Target, replication factor A protein 3 from Naegleria: MNAEPVQQHQLLSHPYINGSTIPNYIGKDVTLIGNCASDVNGDTFAVLASDSSMITVYSNNIFNATMDELVMVRGQVESVGDGSFAIRANYIHRIPSSQVFDRNVFNEFINLAETSFRHLFYE

Starting nanobody, numbered sequentially along the chain: QVQLQESGGGLVQAGGSLRLSCAVSGITSNNYDAYWYRQAPGKQRELVAIISSSGSTYYADSAKGRFTISRDNTKNTVYLQMDNLKPEDTAVYYCNALYRRAQYWGQGTQVTVSS

A model of the two together, with the target as the first chain:
Amino acid sequence: MNAEPVQQHQLLSHPYINGSTIPNYIGKDVTLIGNCASDVNGDTFAVLASDSSMITVYSNNIFNATMDELVMVRGQVESVGDGSFAIRANYIHRIPSSQVFDRNVFNEFINLAETSFRHLFYE
Amino acid sequence: QVQLQESGGGLVQAGGSLRLSCAVSGITSNNYDAYWYRQAPGKQRELVAIISSSGSTYYADSAKGRFTISRDNTKNTVYLQMDNLKPEDTAVYYCNALYRRAQYWGQGTQVTVSS
């Protein structure tokens, strides 16, 4: 049938991002983990990413975000037209406060995965 | 046109206080979230404080207990009261607002804390 290619360099189908890496993914699906950083205003709220950048999230579903809640957002990156970026979410999940999340360690992971070790995670 | 203009920066000795102001124009309601960021030379910009449209606040660990964000909706102005300033607080401070799916930034105001 086929000499099945064993690996398809999609070890992570939705790359984890922060503000420094999101520009690499315009039009592509990503995962953002961070804290809610605004009230929900219509279909829009903001997430504080691991590098302290603020990323706007658009959602078509009702999502009752609470300030400082840790969330995981999956969706497609859009350019906002003022040099900033947003994620049009198709999935948002609250991460329970019982889970430990170290923002600095996670930010270092993102940066390493995008630079020195990209082949191990995304390619 | 949404515009943000910071003021109130300057030179202050350690232990002193400053109050920064962010005058917001082009938004006639209080339907925006506001933020203070800072950026020291050679460092990434970091969040300092948040005040939401509903008045909820959040502070970065470096700011807790020393800084207070507030807003005066009648003047459409957001404030950052900075007390017990340290040399590590030296940075350009930026105001930011989230309104109708867009972020708006001020030009920044320099804060310099001498020892």

All structures and binding effects here are model predictions, and experiments might show something different.

## Variant 1

What do Asp33→Leu in CDR1 and Arg101→His in CDR3 do? Asp33 rests on target Ser38, near the like-charged Asp39. Arg101 forms a salt bridge with target Asp43 and contacts Thr44 and Tyr58.

Result: The variant is a far poorer predicted binder than the starting design, with no reliable pose. Histidine, shorter and mostly neutral, probably cannot keep the salt bridge, though either substitution could be responsible.

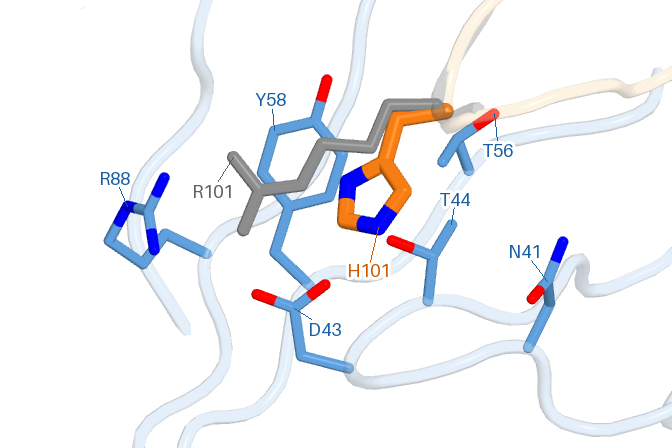
Arg101→His overlaid on the earlier pose near target Asp43, with the old side chain gray, the new orange and target residues blue. Throughout, dashed lines are the polar contacts of just the one model drawn; the text follows the consensus of the predictions, so the two can differ.

## Variant 2

How do Ser53→Gly, Ser54→Tyr and Leu98→Tyr fare? Both CDR2 serines hydrogen-bond to target Asp39, while CDR3's Leu98 grazes target Ser38, Ala46 and Thr56.

Result: This is a poorer predicted binder, and its placement is uncertain. Losing two small hydrogen-bond donors beside the carboxylate may contribute.

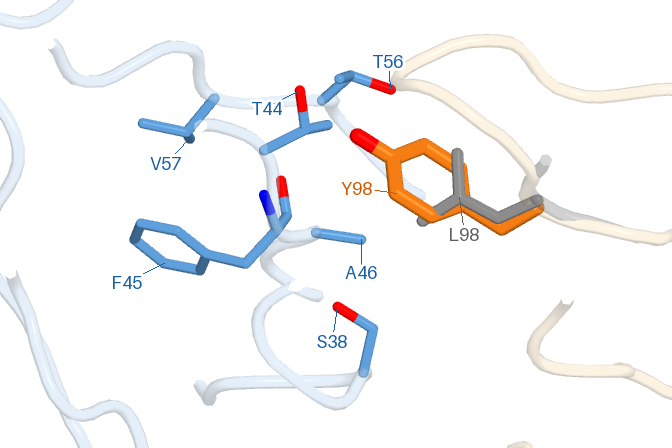
Leu98→Tyr overlaid on the earlier pose near target Ala46 and Thr56.

## Variant 3

What happens with Ile50→Thr, Ser52→Thr and Ser54→Thr in CDR2? Ile50 lies against target Ala37 and Met67, and the serines hydrogen-bond to target Asp39.

Result: A poorer predicted binder emerges, without a dependable pose. The hydroxyls survive, but branching may crowd the loop, and Thr50 offers less nonpolar surface.

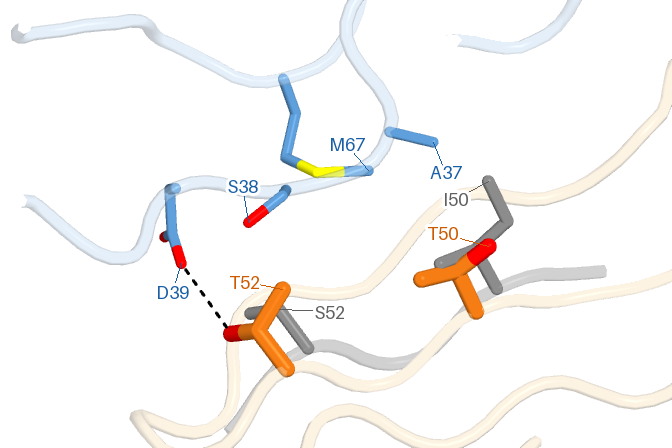
Ser52→Thr and Ile50→Thr near target Ala37, Asp39 and Met67.

## Variant 4

What about Tyr35→Glu with Leu98→Ile? CDR1's Tyr35 covers target Ala37 and Met54 and hydrogen-bonds to the Ala37 backbone. Leu98 makes only light contact.

Result: The pair gives a far poorer predicted binder that finds no clear pose. Placing a charge against a nonpolar patch is a plausible cause.

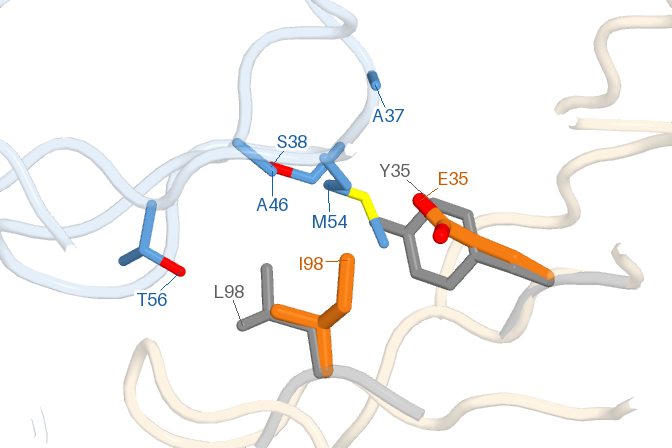
Tyr35→Glu and Leu98→Ile overlaid on the earlier pose near target Ala37, Ala46 and Met54.

## Variant 5

What does Tyr58→His do alone? The binder's Tyr58, in CDR2, leans on target Asp68.

Result: It is about as good a predicted binder as the starting design, which remains the running best. His58 hydrogen-bonds to Asp68, and binder Leu98 settles against target Ala46. The new bond may simply offset the smaller ring.

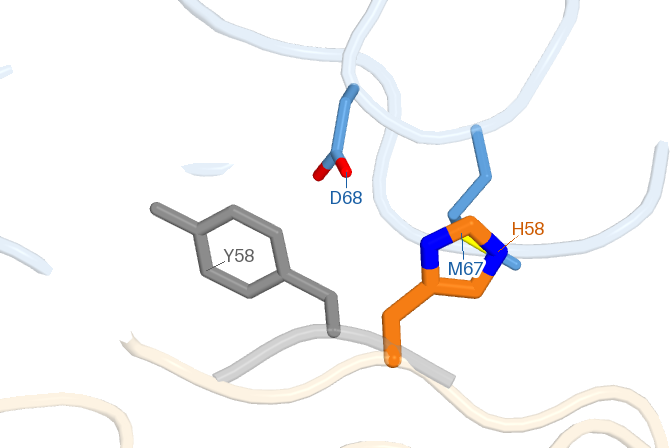
Tyr58→His beside target Met67 and Asp68.

## Variant 6

How do Tyr35→Asn and Ser54→Asp fare? Tyr35 covers target Ala37 and Met54, and Ser54 hydrogen-bonds to target Asp39.

Result: The variant is a much poorer predicted binder, with no trustworthy pose. Position 35 again loses its ring, and the new aspartate may be unwelcome among the nearby acids.

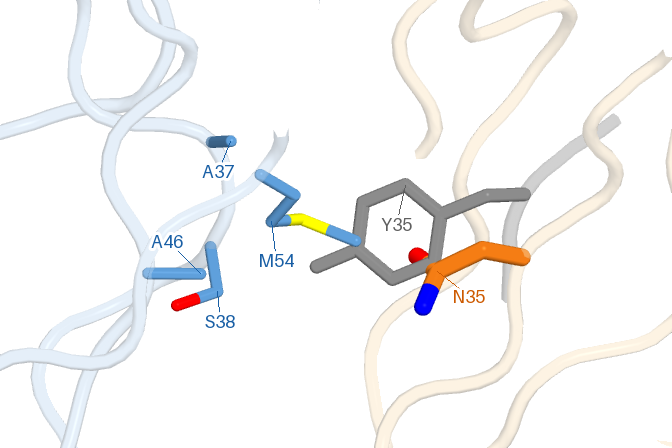
Tyr35→Asn near target Ala37 and Met54.

## Variant 7

What follows from Gln103→Leu in CDR3? Gln103 lies against target Met54 and hydrogen-bonds to its backbone.

Result: This is a better predicted binder and becomes the running best. Leu103 keeps the packing without the hydrogen bond. A nonpolar side chain may suit the methionine in this setting, though the contacts show no clear gain.

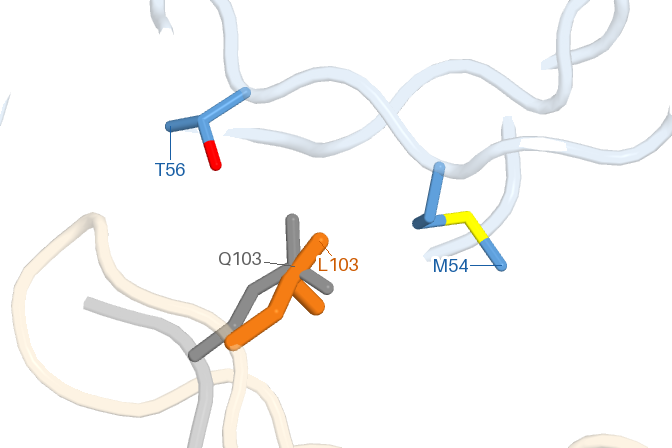
Gln103→Leu beside target Met54 and Thr56.

## Variant 8

What do Ser54→Lys, Arg101→Val and Ala102→Thr do together? Ser54 bonds to target Asp39, and Arg101 pairs with target Asp43 while touching Thr44, Thr56 and Tyr58. Ala102 has no consistent contact.

Result: They make a poorer predicted binder than the running best. Val101 meets target Thr56, Tyr58 and Val80 but cannot form a salt bridge, and Thr102 adds little. Lys54 hardly reaches Asp39, and binder Ser53 loses its bond there. The lost polar contacts probably outweigh the packing.

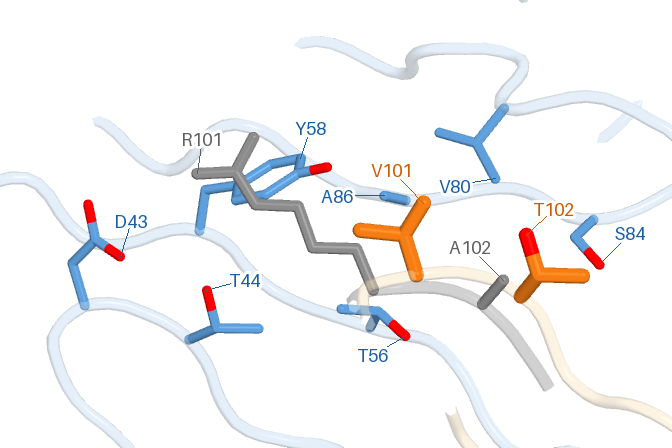
Arg101→Val and Ala102→Thr near target Asp43, Tyr58 and Val80.

## Variant 9

What about Tyr35→Trp with Tyr58→Arg? Tyr35 contacts target Ala37 and Met54, and binder Tyr58 rests on target Asp68.

Result: The variant is a better predicted binder, and both substitutions carry forward. Trp35 lies on Met54, while Arg58 forms a salt bridge with Asp68 despite the nearby target Arg103. Binder Leu98 gains packing against target Thr44 and Phe45, though Arg101 loses its Thr44 bond. The broader ring and the charge pair could both help.

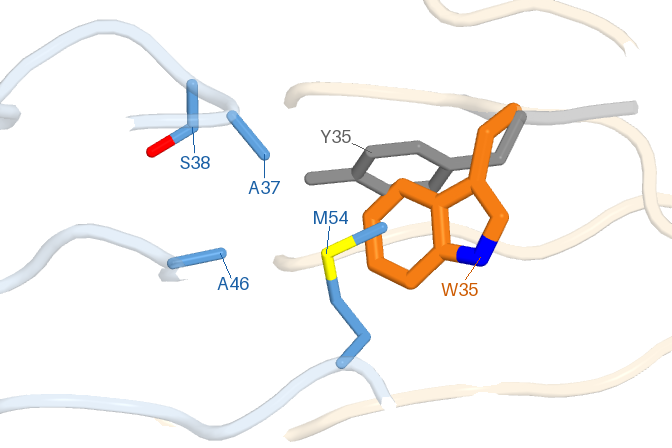
Tyr35→Trp near target Ala37, Ala46 and Met54.

## Variant 10

How do Ser52→Gly and Ser53→Glu fare? Both serines hydrogen-bond to target Asp39, and Ser52 also touches target Ser38.

Result: A far poorer predicted binder results. Both new residues only brush Asp39, and binder Asp33 loses its bond to that residue's backbone. Glu53 may be hard to accommodate with both aspartates nearby.

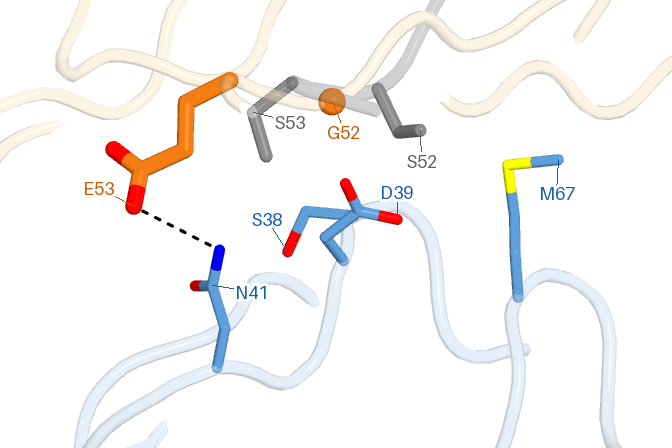
Ser53→Glu and Ser52→Gly near target Ser38, Asp39 and Asn41.

## Variant 11

What happens with Ser53→Glu and Ser54→Glu? Each serine bonds to target Asp39 through both backbone and side chain.

Result: This is a far poorer predicted binder, lacking a settled pose. Two more carboxylates near target Asp39 and binder Asp33 may concentrate too much negative charge.

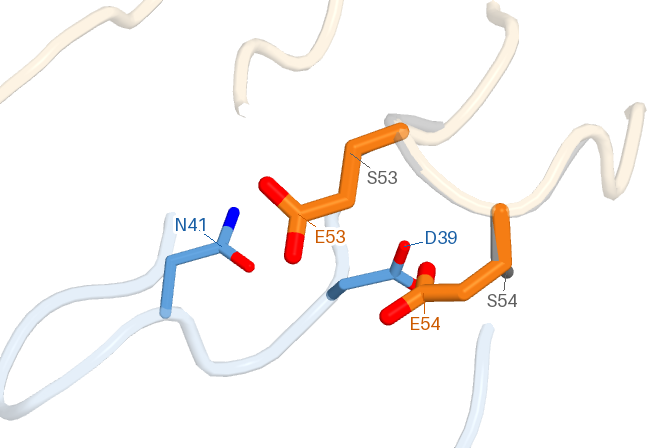
Ser53→Glu and Ser54→Glu overlaid on the earlier pose near target Asp39 and Asn41.

## Variant 12

What do Ser53→Glu and Arg101→Tyr do? Ser53 holds target Asp39, while Arg101 pairs with target Asp43 and touches Thr44 and Tyr58.

Result: The model cannot place this variant reliably, and it is a much poorer predicted binder. Added negative charge and a lost salt bridge could each contribute.

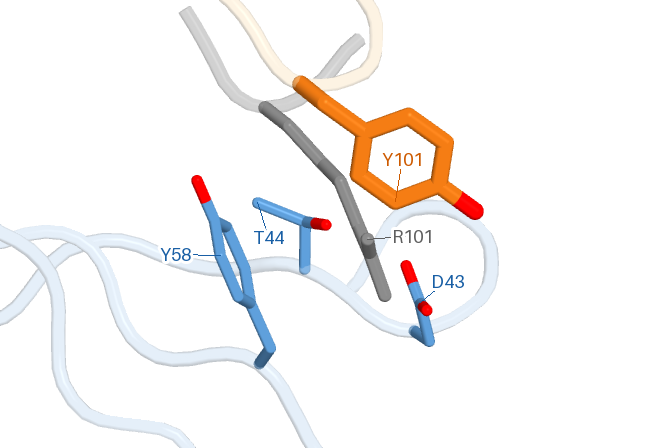
Arg101→Tyr overlaid on the earlier pose near target Asp43, Thr44 and Tyr58.

## Variant 13

What about Asn31→Ala with Ser52→Asn? CDR1's Asn31 hydrogen-bonds to target Asn41, and Ser52 contacts target Ser38 and Asp39.

Result: Together they give a poorer predicted binder. Ala31 loses the Asn41 bond. Asn52 still bonds to Asp39 and reaches target Met67, but binder Asp33 and Ser53 each lose a bond to Asp39, suggesting that the larger residue disturbs its neighbors.

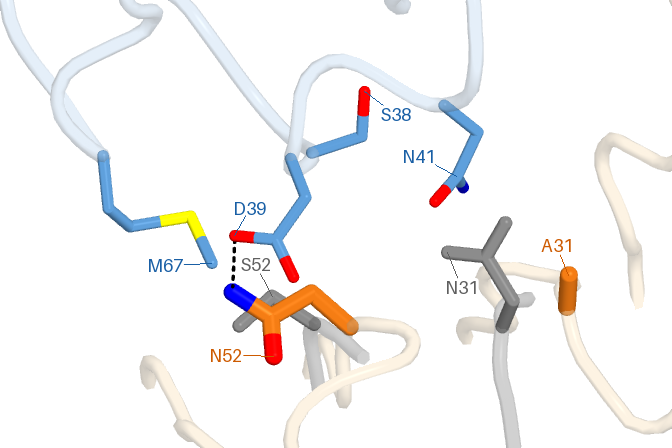
Ser52→Asn and Asn31→Ala near target Asp39, Asn41 and Met67.

## Variant 14

How do Leu98→Phe and Arg101→Ser fare? Leu98 lies on target Thr44, Phe45 and Ala46, and Arg101 pairs with target Asp43.

Result: The variant is neither a better nor a poorer predicted binder, so the running best stands. Phe98 extends the packing to target Thr56, Ser101 hydrogen-bonds to Thr44, and the bonds around target Asp39 rearrange. These contacts may compensate for the missing salt bridge.

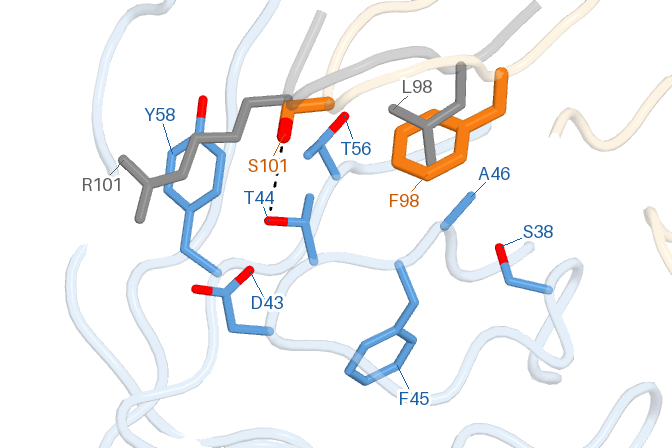
Leu98→Phe and Arg101→Ser near target Asp43, Thr44 and Thr56.

## Variant 15

What follows from Ser52→Gly and the reversion Leu103→Gln? Ser52 contacts target Ser38 and Asp39, while Leu103 now only skims target Met54 and Thr56.

Result: This better predicted binder becomes the running best. Gln103 packs against Met54 and hydrogen-bonds to its backbone and to Thr56, which binder Leu98 now also meets. Gly52 makes little contact but may give the loop room. Since leucine won at 103 earlier, the preference there seems to depend on context.

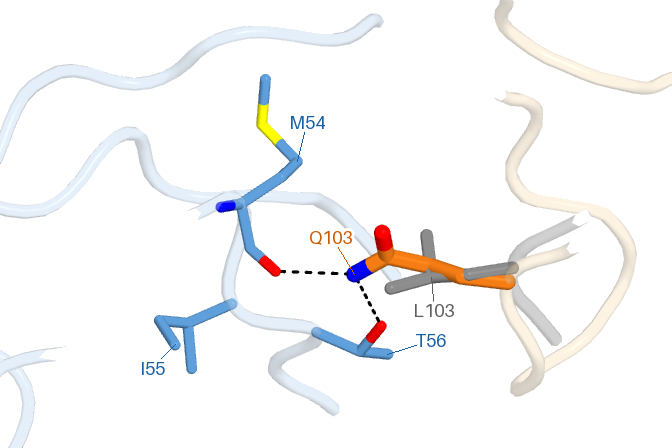
Leu103→Gln beside target Met54 and Thr56.

## Variant 16

What do Trp35→Tyr, Gly52→Ser and Ser54→Arg do? Trp35 covers target Ala46 and Met54 and bonds to the Ala37 backbone. Gly52 grazes target Asp39, to which Ser54 hydrogen-bonds.

Result: The variant is a far poorer predicted binder, even though Ser52 bonds to Asp39 and Arg54 forms a salt bridge with it. Tyr35 misses Ala46, binder Tyr37 loses its contacts with target Ser52 and Met54, and binder Asp33 loses target Asn41. The new charge pair apparently cannot make up for these losses.

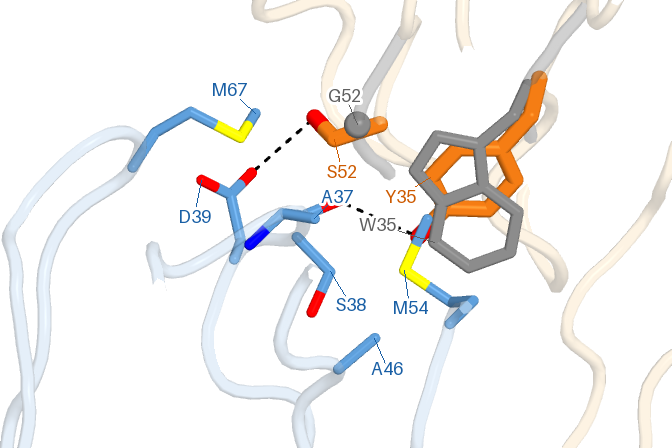
Trp35→Tyr and Gly52→Ser near target Asp39, Ala46 and Met54.

## Variant 17

What happens with Asp33→Ala, Ser53→Glu and Ser54→Glu? Asp33 touches target Ser38 and bonds to Asn41 and the Asp39 backbone, close to that residue's negative charge. Both serines bond to Asp39.

Result: The three make a better predicted binder and join the running best. Ala33 makes little contact, while Glu53 bonds to target Ser38 and the Asp39 backbone and lies against Val40. The backbones of binder residues 53 to 55 all bond to Asp39, though Trp35 loses its Ala37 and Ala46 contacts. Removing Asp33 may be what lets the glutamates fit, but Gly52 and Gln103 also distinguish this design from variant 11.

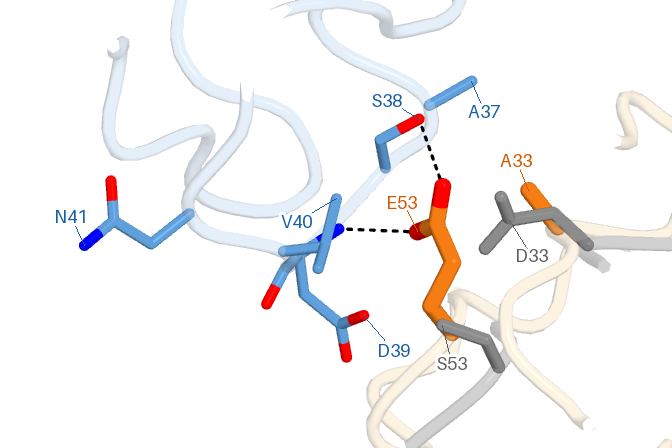
Ser53→Glu and Asp33→Ala near target Ser38, Asp39 and Val40.

## Variant 18

What about Arg101→Leu with Ala102→Val? Arg101 pairs with target Asp43 and contacts Thr44 and Tyr58. Ala102 brushes target Val80 and Asp82.

Result: This is a far poorer predicted binder with no convincing pose. Leucine offers neither arginine's salt bridge nor serine's hydrogen bond, which may matter, although Val102 could share the blame.

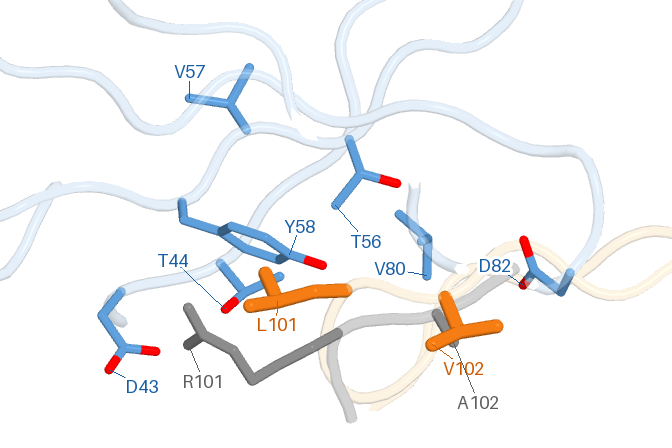
Arg101→Leu and Ala102→Val overlaid on the earlier pose near target Asp43, Thr44 and Val80.

## Variant 19

How do Ile50→Phe, Gly55→Trp and Ala102→Leu fare? Ile50 sits against target Ala37, Met54 and Met67, Gly55's backbone bonds to target Asp39, and Ala102 makes slight contact.

Result: The enlarged side chains give a far poorer predicted binder, and the pose moves. Phe50 trades Met54 for target Ser38, Trp55 has no lasting contact, and Leu102 just grazes target Tyr58. Binder Glu53 loses its hold on Ser38. The added bulk probably dislodges CDR2.

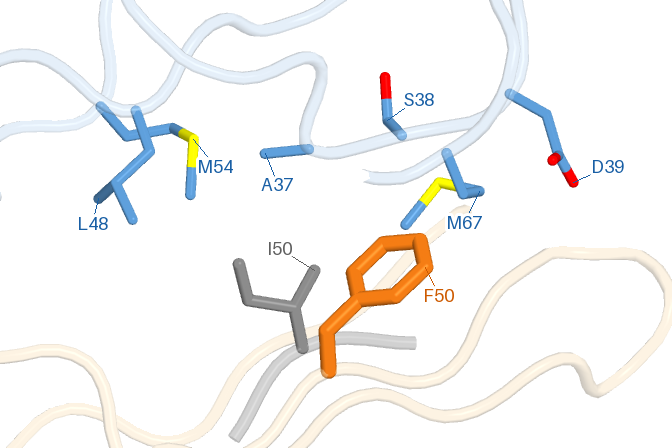
Ile50→Phe near target Ala37, Met54 and Met67.

## What this target wants

Variant 17 is the overall best, a far better predicted binder than the starting design, with a confidently modelled interface: QVQLQESGGGLVQAGGSLRLSCAVSGITSNNYAAWWYRQAPGKQRELVAIIGEEGSTRYADSAKGRFTISRDNTKNTVYLQMDNLKPEDTAVYYCNALYRRAQYWGQGTQVTVSS

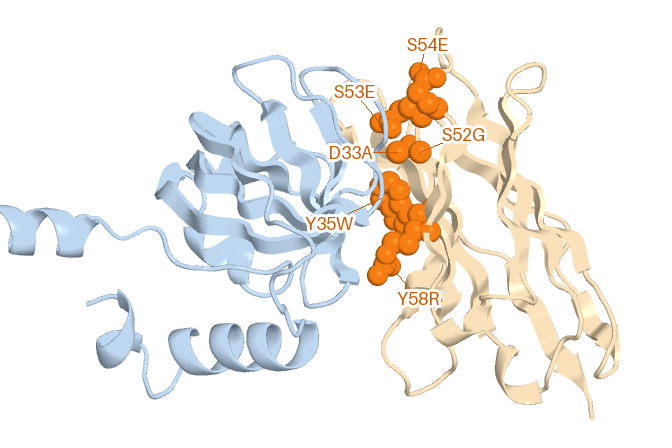
The final complex, with the target pale blue, the binder pale orange and side chains that differ from the start as orange spheres.

The predictions favor nonpolar packing flanked by polar anchors. On the binder, a large aromatic at 35, isoleucine at 50 and framework Tyr37 and Leu47 meet the target's Ala37, Leu48, Ser52, Met54 and Met67. Leucine at 98, or possibly phenylalanine, covers target Thr44 to Ala46 and Thr56. Arginines at 58 and 101 pair with target Asp68 and Asp43, while Gln103 bonds to target Met54 and Thr56.

Around target Asp39, the predictions favor backbone hydrogen bonds from binder residues 53 to 56, with glycines at 52 and 55. Glutamates at 53 and 54 succeed only in the design that also carries Ala33.

They disfavor adding acids to this loop while Asp33 remains, long basic residues at 54, smaller polar residues at 35, nonpolar replacements at 101 and extra bulk across 50, 55 and 102. Most of these lessons come from combined substitutions, so the part played by each remains an inference.